Designing an antibody against a phage tail assembly protein

The target is a phage tail assembly protein from Plasticicumulans sp.; the stretch used here may be one domain of it. The binder is an antibody Fv, a heavy chain paired with a light chain. Everything said here about structure and binding is worked out by computer; none of it has been observed in an experiment. Residues are numbered sequentially along each chain as shown.

Target sequence: MSDEREVVTLRYPVEFGGRRIEELRLRRPRAGDLIATDRVQGAHAKDAALAGHLAEVEPEVIRALDGADWMAVREVLAGFLFPIQAASDVP
Starting design, heavy then light chain: VH: QVQLQQSGPEVVKPGASVKMSCKASGYTFTNYAMHWVRQKPGQGLDWIGYIWPRFGVTDYDEKFKGKATLTSDTSTSTAYMELSSLRSEDTAVYYCARQLLLLLMWWLFAYWGQGTLVTVSS VL: DIVMTQSPDSLAVSLGERVTMNCKSSQSLLDSFDGENYLAWYQQKPGQSPKLLIYWASTRASGVPDRFSGSGSGTDFTLTISSVQAEDVAVYYCQQFYSLPTFGGGTKLEIK

Predicted complex (target, then binder):
């Protein structure tokens, strides 16, 4: 797949560290990004750690996302990792 | 449906290496990490490590670093494990197992190979 | 590493009896974000590979009979077989999937 960054425009911007964060710009993962999350406990925490690394934001920003924005971010992550996902592959 | 077919049993001498295979079918091989699990005779289960074929990414339990090497061949949908410097305590059945879910933080093993017995004897 | 401890090591019961076996983790497997317990149970019949039986502490995997149930939360978990059948002779392993996987030592079920 291409090397393009994916942008998630936040419906509900996040305030953190005196900044107003209105979008997340996610780069494609490298092997090191994936390995770095292996020791993170919990499925959602792993996704959040990965998203924070790819968007270059603090974990607190990811944890503060509105649920709809979080789901949009998760959809971007899935697109990076599983470009074509067969329905039979998912339980 | 999902099948994991492992290579046959091995009998080897101490100090040898062995390379075993796990051929996958019934799913998109590159979408899921393949895990390896050891079971010594009459004992429980030890997670060894995984390989994610799409990225060639591996990770290992600390006690298997330097002992196990995981590789894959996406053209044949086959994962491999090589065990080096074998000793009698490495005698075990070695399983490949596919994780249940697509995302990499899930270590639930729904699909298992039949196991490869490695016997290390002098 | 999350240490998983199972008890008892073995059980011998009559057909039709109710069986419970226990699994304890060295730290909580209950995630505060999603409210789920990251605990699975596997059944390994003699000469066979393990089979996923239960995950999320209490969700039966596809094709698993209703007589199998899981319960517990946090650090203490139980597998129950409501009426043991002959085909249930196996070793049962718990496994945490909260972090890199670790397994309990197993509980062997026999029919007396």
């Amino acid at each position: 797949m291409s090397d393009e960054r994916e942008v998630v425009t936040l419906r509900y911007p996040v305030e953190f560290g005196g900044r107003r964060i209105e979008e997340l710009r996610l780069r494609r993962p490298r092997a090191g990004d994936l390995i770095a999350t292996d020791r993170v406990q919990g499925a959602h925490a792993k996704d959040a750690a990965l998203a924070g690394h790819l968007a270059e934001v603090e974990p607190e920003v990811i944890r503060a996302l509105d649920g709809a924005d979080w789901m949009a971010v998760r959809e971007v992550l899935a697109g990076f990792l599983f470009p074509i996902q067969a329905a039979s592959d998912v339980p | 449906q999902v099948q994991l077919q492992q290579s046959g049993p091995e009998v080897v001498k101490p100090g040898a290496s062995v390379k075993m295979s796990c051929k996958a079918s019934g799913y998109t091989f590159t979408n899921y990490a393949m895990h390896w699990v050891r079971q010594k005779p009459g004992q429980g289960l030890d997670w060894i490590g995984y390989i994610w074929p799409r990225f060639g990414v591996t990770d290992y339990d600390e006690k298997f670093k330097g002992k196990a090497t995981l590789t894959s061949d996406t053209s044949t949908s086959t994962a491999y494990m090589e065990l080096s410097s074998l000793r009698s305590e490495d005698t075990a059945v070695y399983y490949c197992a596919r994780q249940l879910l697509l995302l990499l933080m899930w270590w639930l093993f729904a699909y298992w190979g039949q196991g490869t017995l490695v016997t290390v004897s002098s | 590493d999350i240490v998983m401890t199972q008890s008892p090591d073995s059980l011998a019961v009559s057909l039709g009896e109710r069986v419970t076996m226990n699994c304890k983790s060295s730290q909580s497997l209950l995630d505060s974000f999603d409210g789920e317990n990251y605990l699975a149970w596997y059944q390994q019949k003699p000469g066979q590979s393990p089979k996923l039986l239960i995950y999320w502490a209490s969700t039966r995997a596809s094709g698993v009979p209703d007589r199998f149930s899981g319960s517990g939360s946090g650090t203490d978990f139980t597998l129950t077989i409501s009426s043991v059948q002959a085909e249930d002779v196996a070793v049962y392993y718990c496994q945490q999937f909260y972090s890199l996987p670790t397994f309990g030592g197993g509980t062997k079920l026999e029919i007396k």

The site combines helices with nearby loops. On the target, L34, L81 and F82 offer a greasy surface, D38 and R39 bring opposite charges side by side, and Q41, G42, A43 and H44 form a more polar edge. In the starting model, heavy CDR-H2 and CDR-H3 cover the greasy part and the charged pair, while the light chain sits mostly over the polar edge. Each round makes one replacement in the running best, and a replacement is carried forward only if it is predicted to improve binding.

The first round introduces light Y38W, in CDR-L1, and the predicted verdict for binding is impairment. Y38 rests against the target's G42 and A43, and its side chain hydrogen-bonds to the backbone of A43. With W38 the model gives no reliable placement, so its new contacts cannot be read. Tryptophan is bulkier and lacks tyrosine's hydroxyl, which may be why it suits this spot less well. The starting design remains the running best.

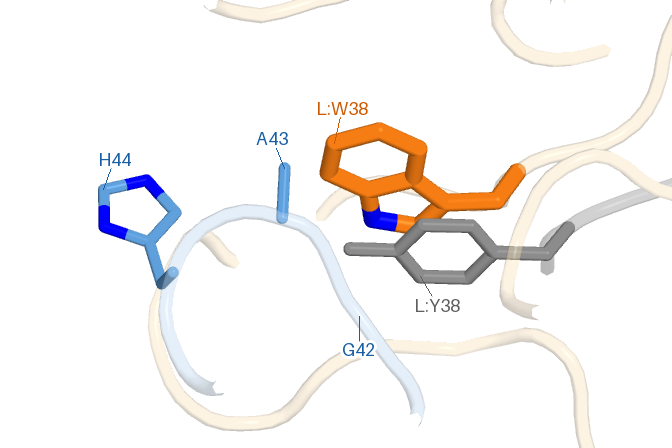
Close-up of light Y38W with target residues G42, A43 and H44; the old side chain is gray, the new one orange and the target blue. Throughout, dashed lines are the polar contacts of just the one model drawn; the text counts only contacts that most of the models share.

Next comes heavy L102S, in CDR-H3. Binding-wise, the variant is predicted to be greatly improved, and it becomes the running best. L102 lies against the target's F82, whereas S102 makes only slight contact there. The gains lie elsewhere, as the whole pose shifts: heavy R98 forms a salt bridge with the target's D89, the backbone of heavy L101 hydrogen-bonds to D89, and heavy L103 reaches A78. Light Y38 gives up G42 and its hydrogen bond to A43. Perhaps the smaller, polar serine lets the loop settle differently.

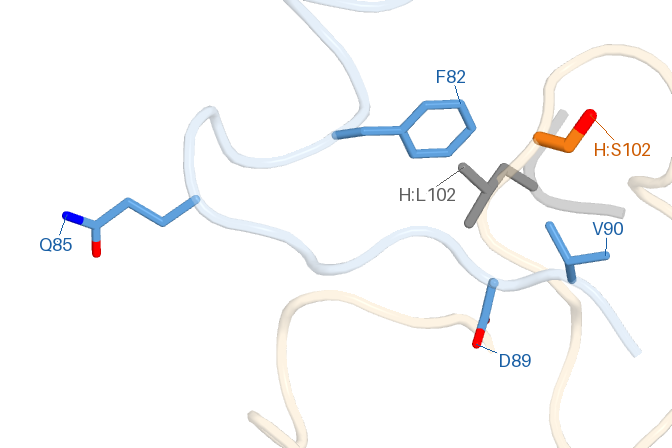
Close-up of heavy L102S with target residues F82, Q85, D89 and V90.

Heavy W52L, in CDR-H2, is the next entry, and its predicted effect is strongly unfavorable for binding. W52 spreads over the target's L34, L81 and F82; L52 keeps only a faint touch on L34. The salt bridge from heavy R98 to D89 and the hydrogen bond from heavy R54 to the backbone of L81 also disappear. Leucine is greasy too, but it has less surface than tryptophan, which probably leaves this patch poorly covered. The running best is unchanged.

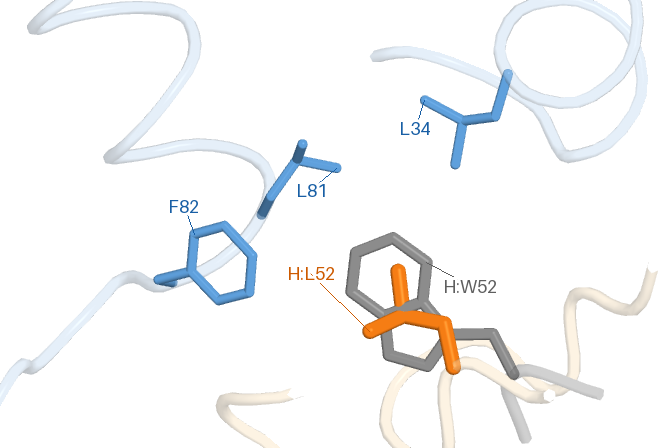
Close-up of heavy W52L with target residues L34, L81 and F82.

The next round tries heavy D59E, also in CDR-H2. Seemingly, the variant's affinity is much lower than that of the running best, again as a prediction. D59 forms a salt bridge with the target's R39 while sitting close to D38, which carries the same charge as itself. E59 has no dependable position in the model. Glutamate keeps the charge but is longer, so it may not fit between an attractive and a repulsive neighbor as well. D59 stays.

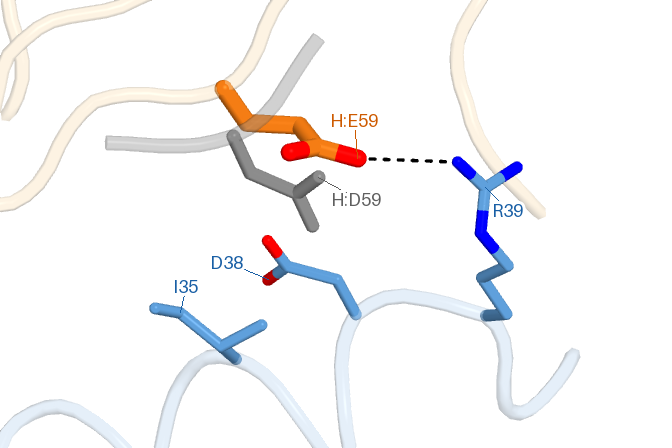
Close-up of heavy D59E with target residues I35, D38 and R39.

Light Y38W now returns, this time on the improved background. If it is introduced here, the predicted verdict is marked impairment. Y38 now touches only the target's A43, yet replacing it costs more than before, and W38 again lacks a trustworthy pose. Since the hydrogen bond to A43 was already gone, its loss cannot be the reason here; the extra bulk of tryptophan is a possible one. The running best keeps tyrosine.

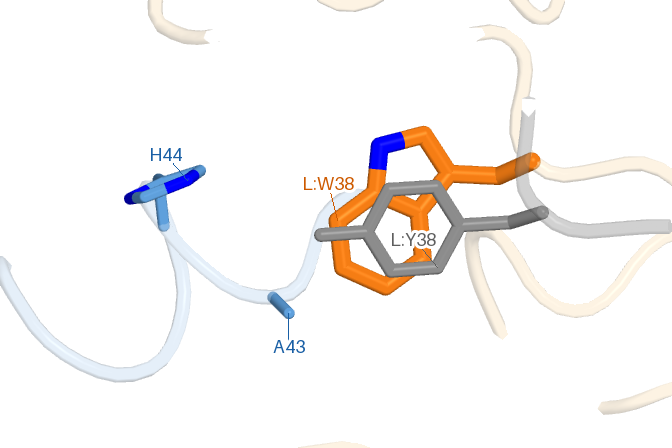
Close-up of light Y38W with target residues A43 and H44.

Heavy L103V follows, in CDR-H3. Binding-wise, the variant is predicted to be badly impaired. L103 nestles among the target's D47, L77, A78 and F82, a largely greasy pocket. V103 cannot be placed with confidence. Valine is also greasy but smaller, so it may fill this pocket less completely. Leucine remains in the running best.

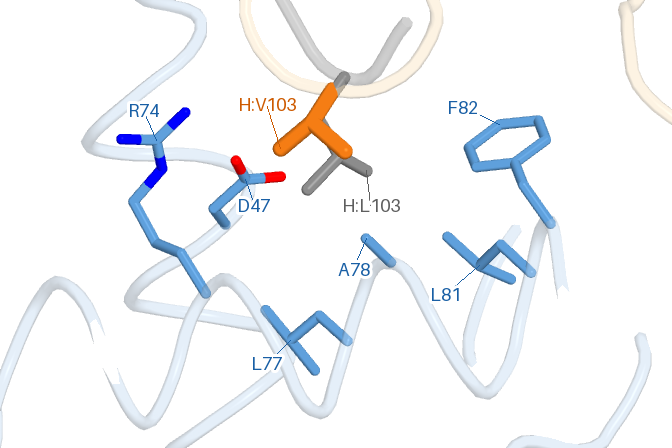
Close-up of heavy L103V with target residues D47, R74, L77, A78, L81 and F82.

The next entry is heavy N31S, in CDR-H1, with a predicted effect that is unfavorable for binding, though not drastically so. In the running best, N31 sits against the target's P83. S31 holds no lasting contact with the target. Both side chains are polar, so the likelier difference is size: serine is shorter and may not reach. N31 is kept.

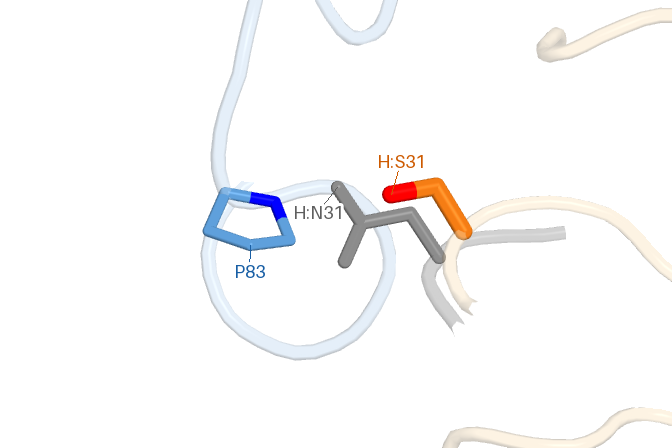
Close-up of heavy N31S with target residue P83.

Heavy A110V comes next, near the end of CDR-H3. Seemingly, the variant's affinity is higher than that of the running best, by a clear margin in the prediction. A110 only grazes the target's P91, while V110 rests firmly against it, and heavy M105 now meets P91 as well. Valine's larger greasy side chain plausibly gives the proline more to lean on. This replacement is carried forward, so the running best now holds both L102S and A110V.

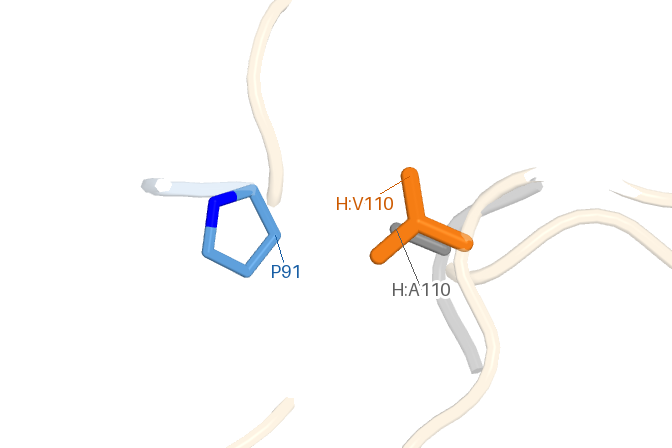
Close-up of heavy A110V with target residue P91.

Light S62A, in CDR-L2, is tried next. If it is introduced, the predicted verdict for binding is essentially no change. S62 and A62 alike make only marginal contact with the target's P91. A hydroxyl that does little in the model can, it seems, be removed at little cost. The running best stays as it is.

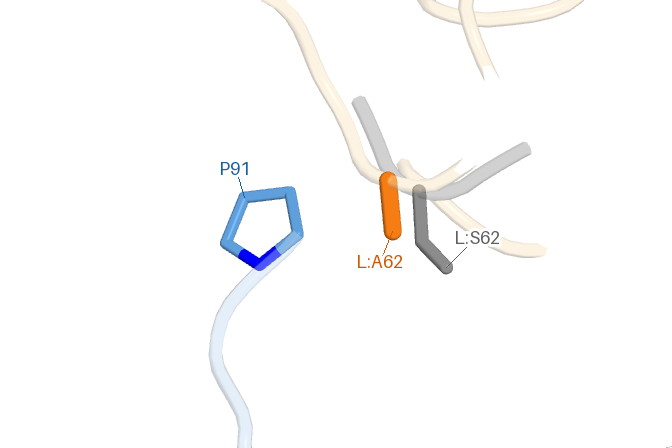
Close-up of light S62A with target residue P91.

The following round replaces a small polar residue in CDR-L3 with a larger greasy one: light S99L. Binding-wise, the variant is predicted to be severely impaired. S99 touches the target's Q41; L99 touches both Q41 and R39, so the local contact actually grows. Elsewhere, heavy M105 loses P91 and heavy L103 loses R74, though heavy L104 gains A43 and R74. A bulky greasy side chain beside polar and charged residues may disturb the fit, but the contacts alone do not explain so large a drop. Serine stays.

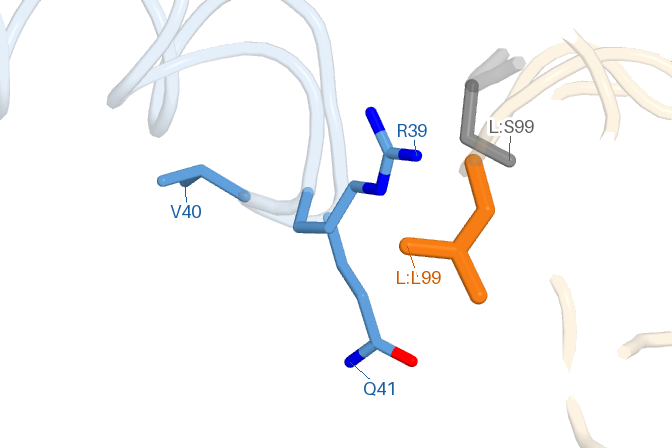
Close-up of light S99L with target residues R39, V40 and Q41.

Light D31E, in CDR-L1, is the next entry, and its predicted effect is unfavorable for binding. D31 lies at the fringe of the target's G42, A43 and H44, while E31 settles against H44. Heavy L104 gains R74, and heavy V57 loses L34. The charge is the same and the local contact is, if anything, greater, so the contacts give no clear reason for the decline. D31 is retained.

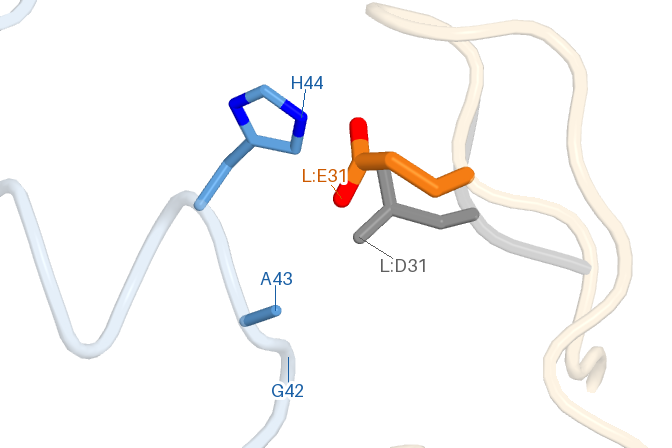
Close-up of light D31E with target residues G42, A43 and H44.

Heavy L101E puts an acid into CDR-H3. Seemingly, the variant's affinity is about the same as that of the running best, as predicted. L101 rests on the target's F82, and its backbone hydrogen-bonds to D89. E101 keeps both contacts but brings a negative charge close to the negative D89. Heavy F55 gains P29, while heavy V57 loses L34 and heavy D59 loses its packing against D38. The retained contacts may offset the repulsion. With no gain, leucine stays.

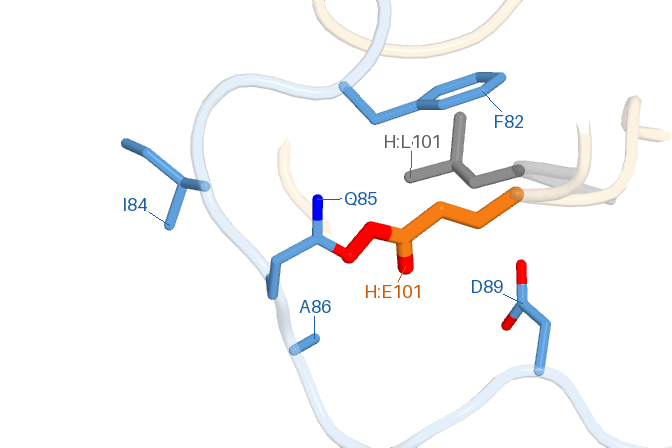
Close-up of heavy L101E with target residues F82, I84, Q85, A86 and D89.

Now heavy V57Y, in CDR-H2. If it is introduced, the predicted verdict is heavy impairment. V57 fits against the target's A31, L34 and I35; Y57 keeps A31 and L34 but loses I35. Its neighbors suffer too: heavy F55 leaves L34 and L81, and heavy R54 loses its hydrogen bond to the backbone of F80. Tyrosine's bulk probably pushes this tightly packed region out of place. Valine stays.

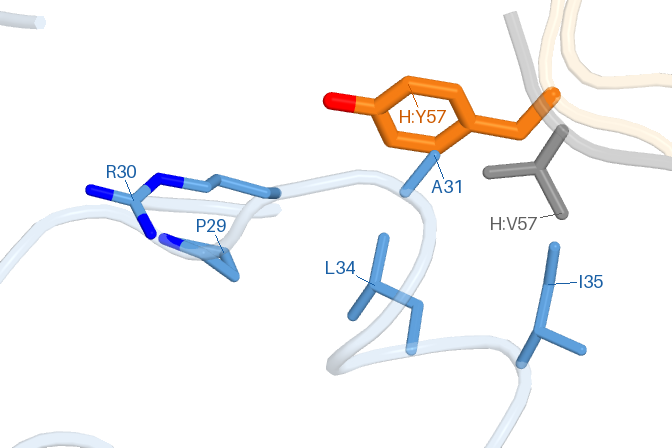
Close-up of heavy V57Y with target residues P29, R30, A31, L34 and I35.

Heavy W52Y revisits a CDR-H2 position with another aromatic residue. Binding-wise, the variant is predicted to be impaired, though less severely than W52L was against its own running best. The packing of W52 on the target's L34, L81 and F82 gives way to a side-chain hydrogen bond from Y52 to the backbone of L81. That one polar contact apparently does not make up for the lost greasy coverage. Tryptophan remains.

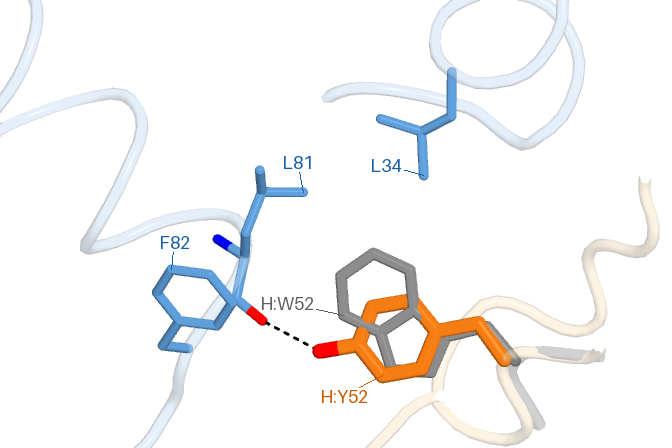
Close-up of heavy W52Y with target residues L34, L81 and F82.

Heavy L100G, in CDR-H3, is the next entry, and its predicted effect is strongly unfavorable for binding. L100 rests against the target's D89 and P91. G100, having no side chain, makes no stable contact. Heavy Y32 picks up F82 and D89, and heavy N31 trades P83 for a hydrogen bond to the backbone of I84, but these gains do not rescue the prediction. Losing the leucine side chain is the simplest explanation, though glycine's added flexibility may contribute. L100 stays.

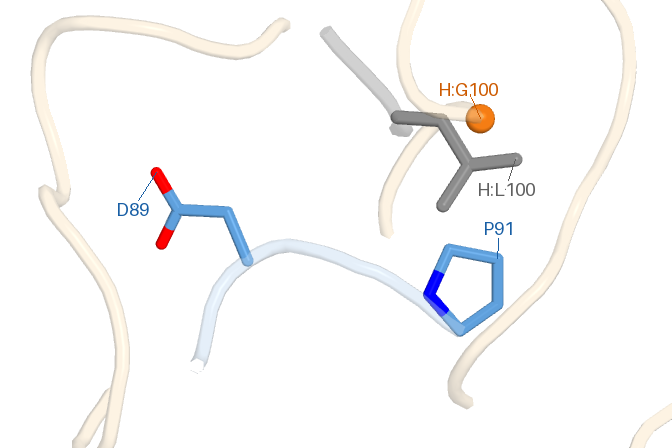
Close-up of heavy L100G with target residues D89 and P91.

Light Q27S, in CDR-L1, is then tested. Seemingly, the variant's affinity is the same as that of the running best, within what the prediction can resolve. Q27 hydrogen-bonds to the target's Q41, and the shorter S27 makes no lasting contact. Light L100 also loses D38, while heavy L104 gains R74. The hydrogen bond probably contributes little, perhaps because it sits at the edge of the interface. Q27 is kept.

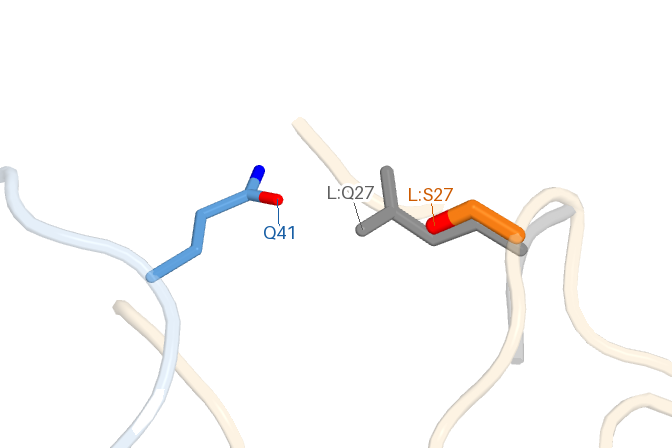
Close-up of light Q27S with target residue Q41.

The overall best is therefore the starting design with two heavy-chain replacements, L102S and A110V. It is predicted to bind far better than the start, and its modelled interface carries moderate confidence.

Final design, heavy then light chain: VH: QVQLQQSGPEVVKPGASVKMSCKASGYTFTNYAMHWVRQKPGQGLDWIGYIWPRFGVTDYDEKFKGKATLTSDTSTSTAYMELSSLRSEDTAVYYCARQLLSLLMWWLFVYWGQGTLVTVSS VL: DIVMTQSPDSLAVSLGERVTMNCKSSQSLLDSFDGENYLAWYQQKPGQSPKLLIYWASTRASGVPDRFSGSGSGTDFTLTISSVQAEDVAVYYCQQFYSLPTFGGGTKLEIK

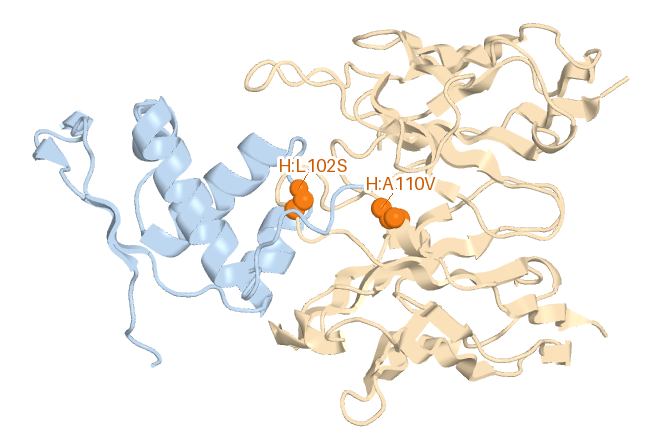
The whole final complex, with the target pale blue, the binder pale orange, and the side chains that differ from the start shown as orange spheres.

What does this target want from a binder? The predictions favor a broad greasy surface from the heavy chain. Position 52 calls for tryptophan over L34, L81 and F82, since both leucine and tyrosine fall short. Position 57 favors compact valine over tyrosine, and position 103 favors leucine over valine. Around D89 and P91, leucine at 100 and valine at 110 look useful, while serine at 102 accompanies a shift that brings R98 to D89. How much of that gain comes from the salt bridge itself is not settled.

Among the polar positions, heavy 59 favors aspartate, close to both R39 and D38, and heavy 31 favors asparagine over serine. On the light chain, keep tyrosine at 38, aspartate at 31 and a small serine at 99. Heavy 101 and light 27 and 62 tolerate the replacements tried, so they are freer places to vary. Avoid trimming the greasy core, crowding position 57, or assuming that more contact means better binding: light S99L and D31E both gain local contact and are still predicted to be worse.